# Nanobody substitutions at the interface with an ESX-1 secretion-associated protein

The target is an ESX-1 secretion-associated protein from Nocardiopsaceae.

Target sequence: MSVWDLKPEQISGVLTTVSGHIGDEERTEGLSLHSKTLEDALDEANTAASSGPIGMALQSFSEHCFGLIGDMVDRGSSAVTGAGDATAHYVNGNLEMAAEAQSNAGTVAEG

Starting nanobody, numbered sequentially: QVQLAESGGGLVQPGGSLRLSCSASGGLFFLYVMGWYRQAPGKQRELVASIFLYLGGRTNYADSVKGRFTISRDNVEKRVYLEMNNLKPEDTAVYYCNARLGSRQYWGQGTQVTVSS

Co-folded model of the target and the binder:
């Protein structure tokens, strides 16, 4: 298989798989689901510890972890969007536009 | 990607109340830290209140609004509210909804709150 013979359906399949690893608002798969599991475990740990200093440490740890998860979701979603755009431009036969869209695939969206 | 829309601003007398609402779309709501900022003419934008949409909904307030303002959320409707009571002329500002996802912040367009005698 050569670089020139990329198949849009194979690319689409990869993007769907990556989107599944990010997950959804219903928290049924991917990082969405794992973040719920982590949140529940942290709640249980805090309840079991029943301690002010430990509770404060768990809160700080939790905020850090959810910050990292947020970054992964933001970057993953940006990469999926960028790759999807590049594939669409490639399919439309516009090599210059496809090259430009592809160069943006790895960037985090700038709000 | 994340889009925010504010509503509920307006003109109110000192001592009055207003409720601001912010809807969020795009992204994963349960991962945001959301809040309200305000900016009066000639001043820098300042935090008013914030709420973590994870970790049980921890809230933070600026000292100038503690006891008068309450931030809350509706996870089903994907909204955050700011209930403002006992409003003072110094609360006059444009109020902006903010959402933070990881290290990135997103802003609404702002809604004017005017407290005038």
């Amino acid at each position: 298989m050569s670089v020139w013979d990329l198949k849009p359906e194979q690319i689409s399949g990869v993007l769907t798989t990556v989107s599944g690893h990010i997950g959804d608002e219903e928290r049924t798969e991917g990082l969405s689901l794992h973040s719920k599991t982590l949140e529940d475990a942290l709640d249980e740990a805090n309840t079991a510890a029943s301690s002010g200093p430990i509770g404060m440490a768990l809160q700080s740890f939790s905020e850090h972890c959810f910050g990292l998860i947020g970054d992964m979701v933001d970057r993953g979603s940006s990469a999926v969007t960028g790759a999807g755009d590049a594939t669409a431009h490639y399919v439309n036969g516009n090599l210059e536009m496809a090259a430009e869209a592809q160069s943006n695939a790895g960037t985090v969206a700038e709000g | 990607q994340v889009q925010l829309a504010e509503s509920g601003g307006g003109l109110v007398q000192p001592g009055g109340s207003l409720r601001l609402s912010c809807s969020a779309s795009g992204g994963l709501f349960f991962l945001y830290v959301m809040g309200w900022y305000r900016q009066a003419p000639g001043k820098q934008r300042e935090l008013v209140a914030s709420i973590f949409l994870y970790l049980g909904g921890r809230t933070n307030y600026a000292d100038s609004v503690k006891g008068r303002f309450t931030i809350s959320r509706d996870n089903v409707e994907k909204r955050v509210y700011l209930e403002m009571n006992n409003l003072k002329p110094e609360d006059t500002a444009v109020y902006y909804c903010n959402a933070r996802l990881g290290s990135r912040q997103y802003w609404g367009q702002g809604t004017q709150v005017t407290v005038s005698s």

All structures and outcomes are computed predictions, not experimental measurements.

## CDR1 and its neighboring loops

Round 1 combines Leu31Tyr in CDR1 with Arg58Leu in CDR2. The original leucine rests on target Phe66, Ile69 and Val73, while the arginine touches target Gln59 and pairs with Glu63. The predicted verdict is strongly destabilizing for binding, so the starting design remains the baseline. No reliable pose emerges, and neither substitution can be singled out.

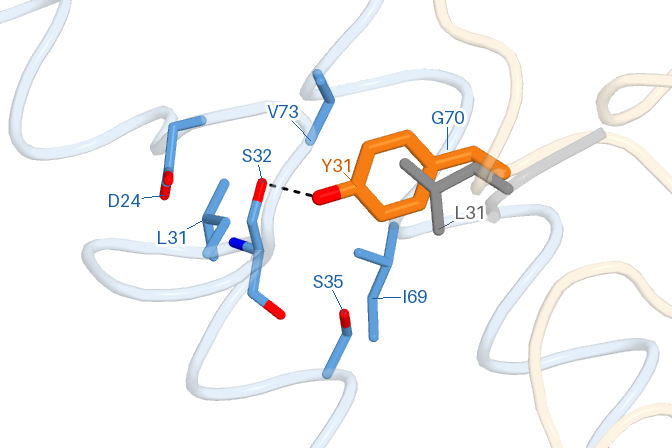
Leu31Tyr, with the old side chain gray, the new one orange and target residues, including Ser35, Ile69 and Val73, blue. These views use one predicted model apiece and draw its polar contacts as dashes; a bond that most other predictions lack is treated as absent in the text.

Round 2 makes Phe30Tyr in CDR1, where phenylalanine lies against target Glu25, Arg27 and Ser32. What this produces is weaker predicted binding. The pose shifts and tyrosine keeps only the Arg27 contact, suggesting that the added hydroxyl fits poorly.

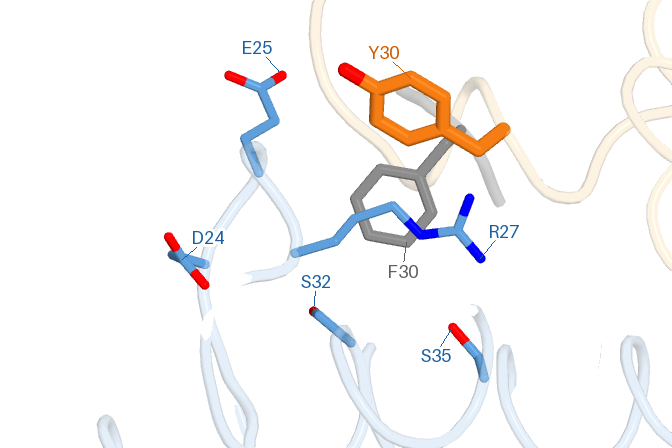
Phe30Tyr beside target Glu25, Arg27 and Ser32.

Round 3 introduces Phe29Lys at a CDR1 residue whose backbone hydrogen-bonds to target Glu25. Per the model, affinity probably falls sharply. Lysine touches target Glu25 and Arg27, but the backbone bond disappears and binder Phe30 leaves both residues. Displacement of the loop may explain the cost.

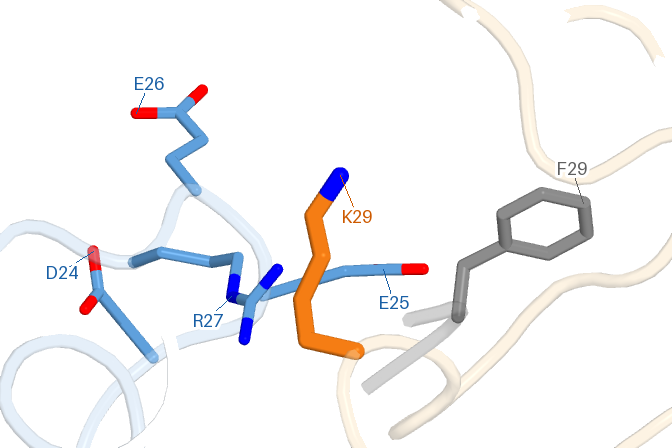
Phe29Lys near target Glu25 and Arg27, with the old binder overlaid on the new pose.

Round 4 pairs Leu31Glu, at the target's Phe66, Ile69 and Val73 patch, with Phe52Arg in CDR2, where the ring meets target Glu63. As a result, much predicted affinity is lost. The pose is uncertain, though placing a charge against a hydrophobic patch plausibly contributes.

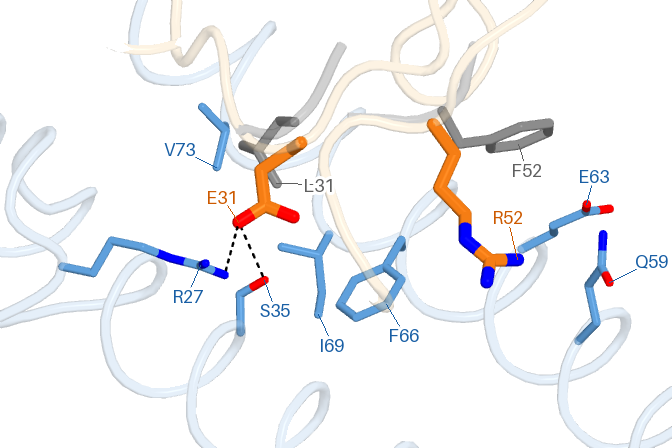
Leu31Glu and Phe52Arg with target Glu63, Phe66, Ile69 and Val73.

Round 5 tests Phe52Tyr with Arg58Ser, replacing two residues that contact target Glu63. The computed verdict is roughly neutral, and the baseline stands. Tyrosine adds a hydrogen bond to Glu63, while serine only grazes target Gln59. The new bond may offset the lost salt bridge.

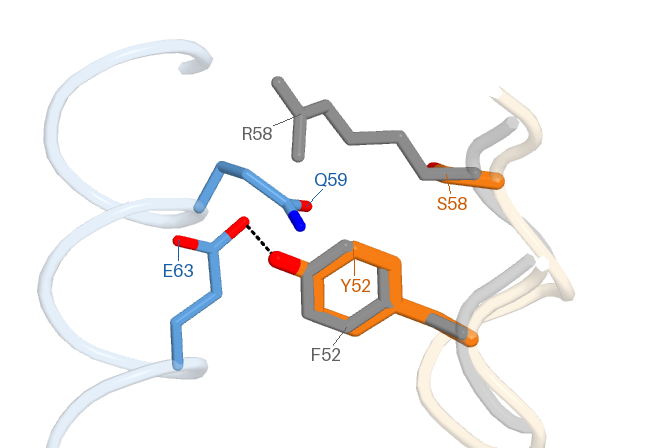
Phe52Tyr and Arg58Ser beside target Gln59 and Glu63.

Round 6 joins Phe29Ala, at the backbone bond to target Glu25, with Arg104Glu, at a CDR3 salt bridge to target Asp74. What the pair produces is far weaker modelled binding. No dependable pose results; repulsion from Asp74 is one possible cause.

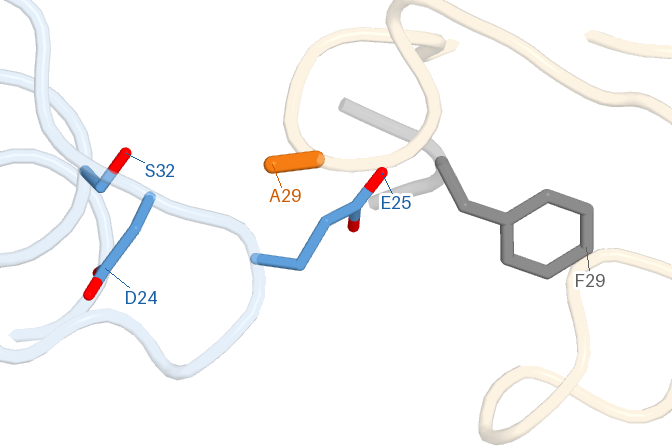
Phe29Ala near target Asp24, Glu25 and Ser32, with the variant overlaid on the earlier pose.

Round 7 makes Phe30Asp, replacing the ring that meets target Glu25, Arg27 and Ser32. Per the model, this probably lowers affinity. In a shifted pose, aspartate forms a salt bridge with target Arg27 but sits near Glu39. Repulsion and lost packing seem to outweigh the new pairing.

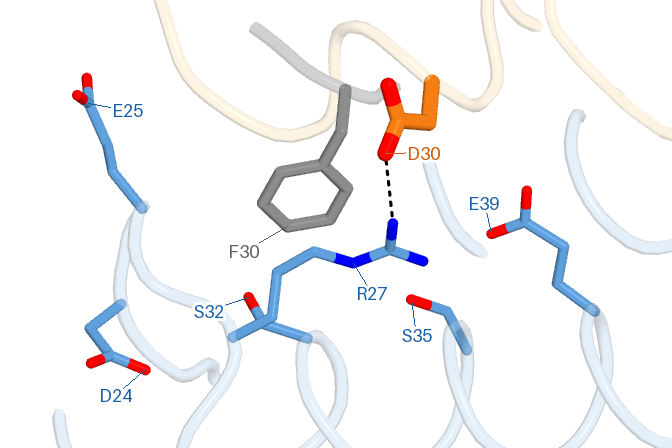
Phe30Asp with target Arg27, Ser32 and Glu39.

## The CDR2 rim and the surrounding contacts

Round 8 introduces Leu53Asn at a CDR2 position with no steady target contact. As a result, predicted affinity is gained, and the variant becomes the baseline. Asparagine only brushes target Arg27 and Glu39, but the pose shifts: binder Phe52 reaches target Gln59, and binder Tyr54 reaches target Glu39 and Ser62. Although other contacts lapse, the benefit probably comes from reseating CDR2.

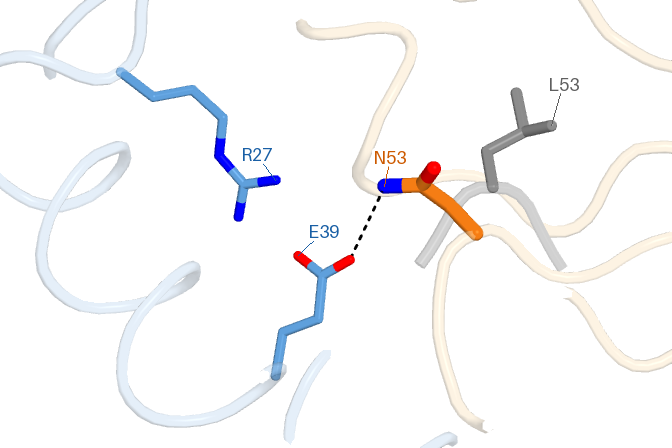
Leu53Asn near target Arg27 and Glu39, with the old binder overlaid on the new pose.

Round 9 combines Phe30Tyr with Arg58Gly. The phenylalanine still meets target Glu25, Arg27 and Ser32, and the arginine now hydrogen-bonds to target Asn46, Gln59 and the Gly55 backbone. The predicted verdict is strongly destabilizing for binding. The pose is unresolved, but losing those bonds may compound the penalty of Phe30Tyr alone.

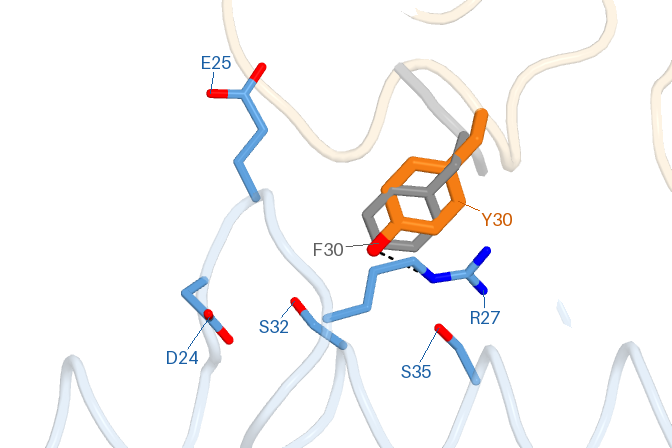
Phe30Tyr among target Glu25, Arg27 and Ser32.

Round 10 makes Leu28Phe in CDR1 and Leu101His in CDR3. The first leucine touches target Asp24, Glu25 and Val73, the second target Phe66, Gly67 and Gly70. What they produce is tighter predicted binding, and both enter the baseline. Phenylalanine additionally covers target Ile22, Gly23 and Ser32. Histidine contacts target Gly70 and Asp71 and hydrogen-bonds to Asp74, which loses its salt bridge with binder Arg104. Broader packing, the new bond or both could be responsible.

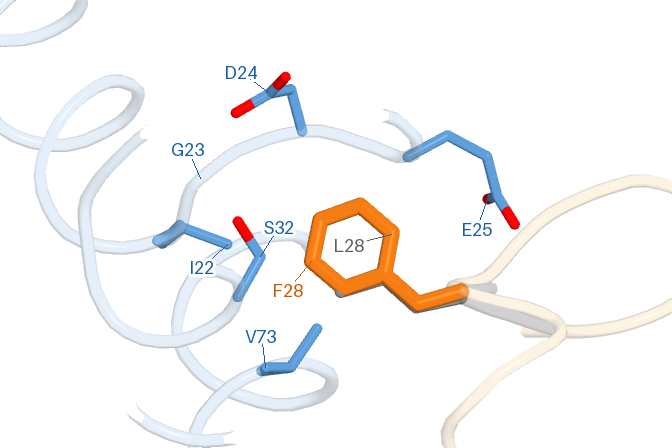
Leu28Phe with target Ile22, Gly23, Asp24, Glu25, Ser32 and Val73.

Round 11 pairs Leu31Tyr, on the target's hydrophobic patch, with Phe52Asn, where the ring lies against target Gln59 and Glu63. Per the model, affinity probably drops steeply. Tyrosine hydrogen-bonds to target Ser35 but leaves Phe66, and asparagine scarcely reaches Gln59. The polar gain apparently cannot repay the lost packing.

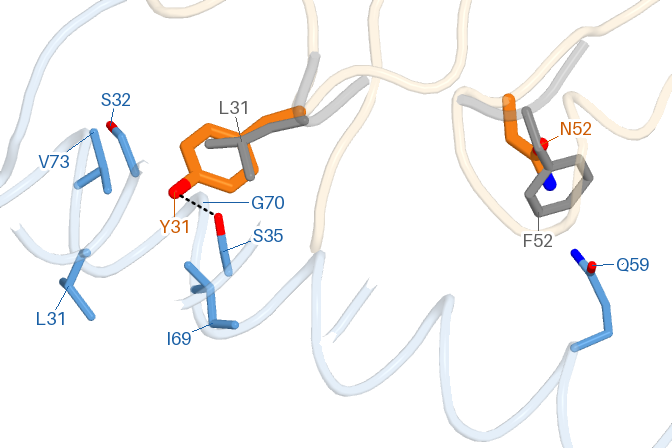
Leu31Tyr and Phe52Asn with target Ser35, Gln59, Ile69 and Val73.

Round 12 tests Phe30Leu and Phe52Pro, replacing the rings against target Glu25, Arg27 and Ser32 and against Gln59 and Glu63. As a result, much computed affinity is lost. No trustworthy pose is available; reduced aromatic surface or a proline-distorted CDR2 could contribute.

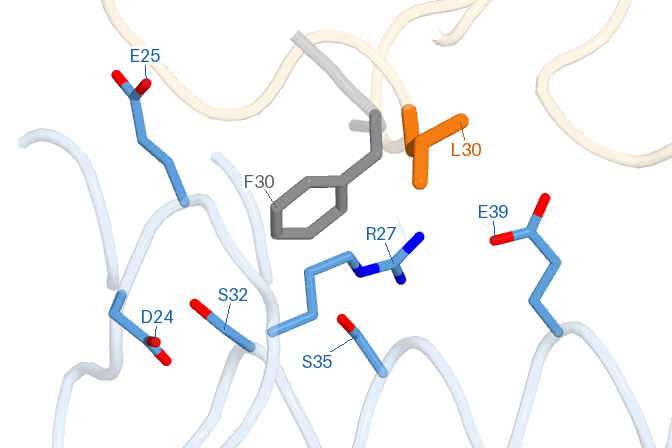
Phe30Leu near target Glu25, Arg27 and Ser32.

## CDR2 against the target helices

Round 13 makes Tyr54Phe, where tyrosine rests on target Ser62 and Phe66. The predicted verdict is destabilizing for binding. Phenylalanine contacts target Glu39 and Phe66, while binder Gly56 and Arg58 lose hydrogen bonds to target Asp43 and Gly55, respectively. The hydroxyl may help position the loop.

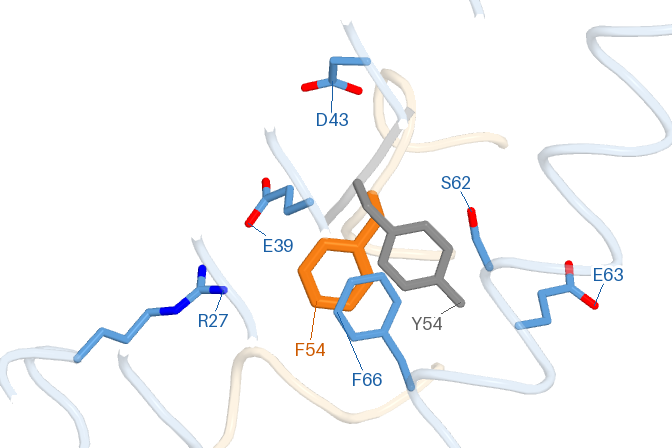
Tyr54Phe among target Glu39, Asp43, Ser62 and Phe66.

Round 14 tries Tyr54Lys at the same contact with target Ser62 and Phe66. What it produces is weaker modelled binding. Lysine touches target Glu39 and Phe66 without forming a salt bridge, and the same neighboring bonds disappear, again suggesting a poorly seated loop.

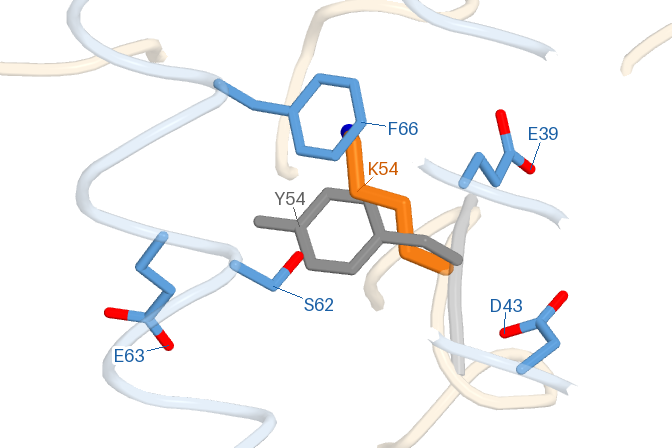
Tyr54Lys among target Glu39, Ser62 and Phe66.

Round 15 combines Gly27Arg in CDR1, where glycine grazes target Glu25, with Tyr54Thr, replacing the ring on target Ser62 and Phe66. Per the model, the pair probably boosts affinity, and both are carried forward. Threonine hydrogen-bonds to target Ser62 and nestles against Glu39, Leu42 and Phe66. Arginine makes only glancing contacts, though adjacent binder Phe28 gains a backbone bond to target Glu25. A compact hydroxyl-bearing residue plausibly suits position 54, but the two contributions cannot be separated.

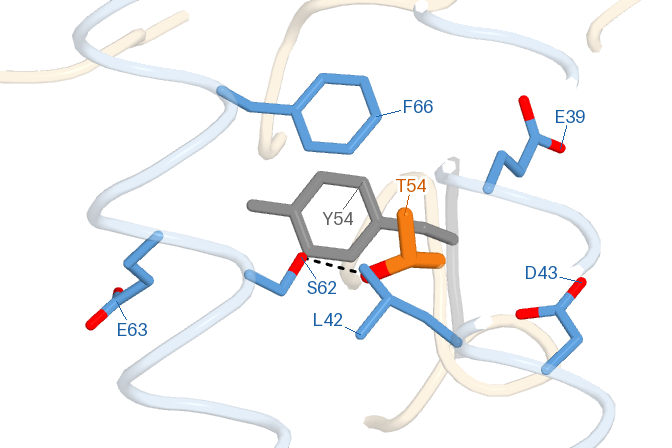
Tyr54Thr with target Glu39, Leu42, Ser62 and Phe66.

Round 16 introduces Leu55Ser, where leucine lies against target Leu42, Asn46, Leu58 and Gln59 and bonds through its backbone to Asp43. As a result, predicted affinity is lost. Serine retains only the backbone bond, which suggests that this site needs nonpolar bulk.

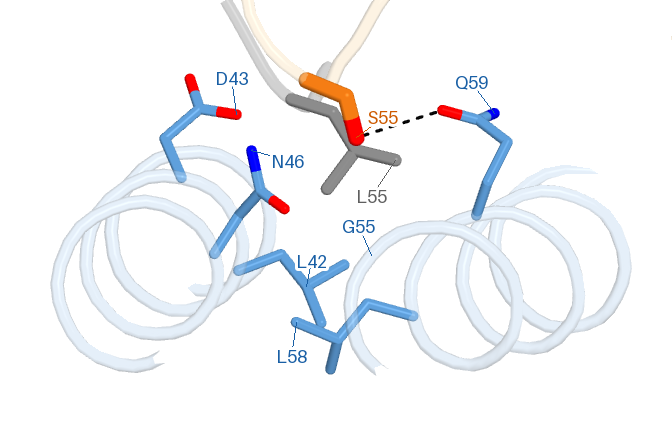
Leu55Ser with target Leu42, Asp43, Asn46, Leu58 and Gln59.

## Polar contacts of CDR3 and CDR2

Round 17 pairs Phe30Asp with His101Leu. The phenylalanine touches target Arg27 and Ser32, and the histidine meets target Gly70 and hydrogen-bonds to Asp74. The computed verdict is strongly destabilizing for binding. The pose cannot be placed reliably, but Phe30Asp is unfavorable alone, and removing the histidine's bond may add to the cost.

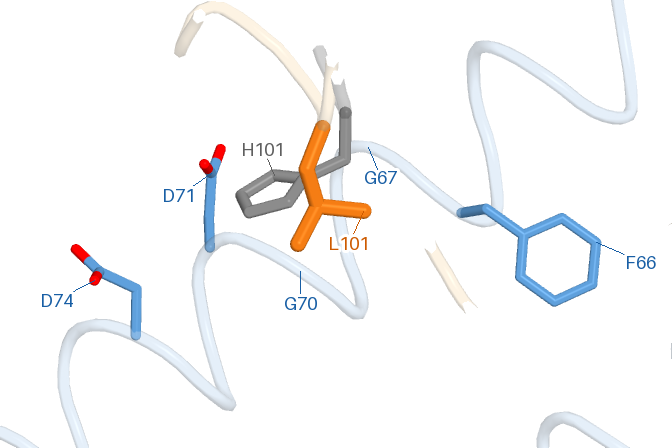
His101Leu beside target Gly70, Asp71 and Asp74.

Round 18 makes Asn53Leu and Thr54His. The asparagine skims target Glu39, while the threonine contacts target Glu39, Leu42 and Phe66 and bonds to Ser62. What they produce is far weaker predicted binding. Leucine remains peripheral and histidine keeps the Ser62 bond, but binder Leu55 loses its hold on target Asp43 and Asn46. Either substitution may unsettle the loop, and the Ser62 bond alone appears insufficient.

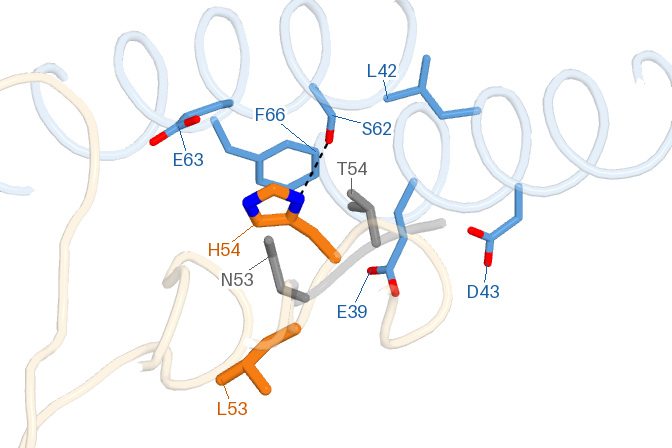
Thr54His and Asn53Leu near target Glu39, Asp43, Ser62 and Phe66.

Round 19 combines Arg58Met with Gly102Gln in CDR3. The arginine hydrogen-bonds to target Asn46 and the Gly55 backbone, and the glycine lightly touches target Gly67. As a result, predicted affinity is lost, and the baseline stands. Methionine rests on target Gln59 and glutamine on Gly67, contacts that probably do not replace the arginine's bonds.

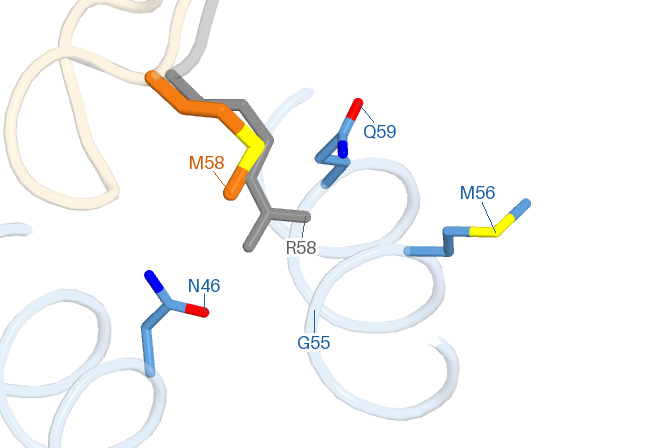
Arg58Met near target Asn46, Gly55 and Gln59.

## The assembled interface

The best design carries Gly27Arg, Leu28Phe, Leu53Asn, Tyr54Thr and Leu101His. Its interface is confidently modelled, and it is predicted to bind far better than the starting nanobody.

Final sequence: QVQLAESGGGLVQPGGSLRLSCSASGRFFFLYVMGWYRQAPGKQRELVASIFNTLGGRTNYADSVKGRFTISRDNVEKRVYLEMNNLKPEDTAVYYCNARHGSRQYWGQGTQVTVSS

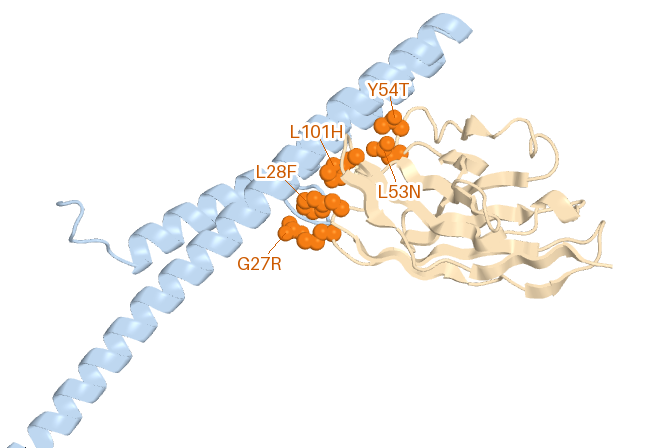
The final complex, with the target pale blue, the binder pale orange and side chains that differ from the start as orange spheres.

In CDR1, the predictions favor nonpolar packing: phenylalanine at 28 against the target's Ile22 to Glu25 stretch, phenylalanine at 30 against target Arg27 and Ser32, and leucine at 31 on target Phe66, Ile69 and Val73.

In CDR2, they favor an aromatic ring at 52, asparagine over leucine at 53, threonine at 54 and leucine at 55. Polar anchors complete the interface, with binder Arg58 bonding to target Asn46 and Gly55, binder His101 and Arg104 engaging target Asp74, and binder Lys78 and Arg100 pairing with target Glu25 and Glu63. Support for the new residues at 27, 28, 54 and 101 comes only from paired substitutions.

The predictions disfavor lysine at 29, tyrosine or aspartate at 30, phenylalanine or lysine at 54, and serine at 55. Paired substitutions also caution against polar residues at 31, loss of the ring at 52 and an acidic residue facing target Asp74.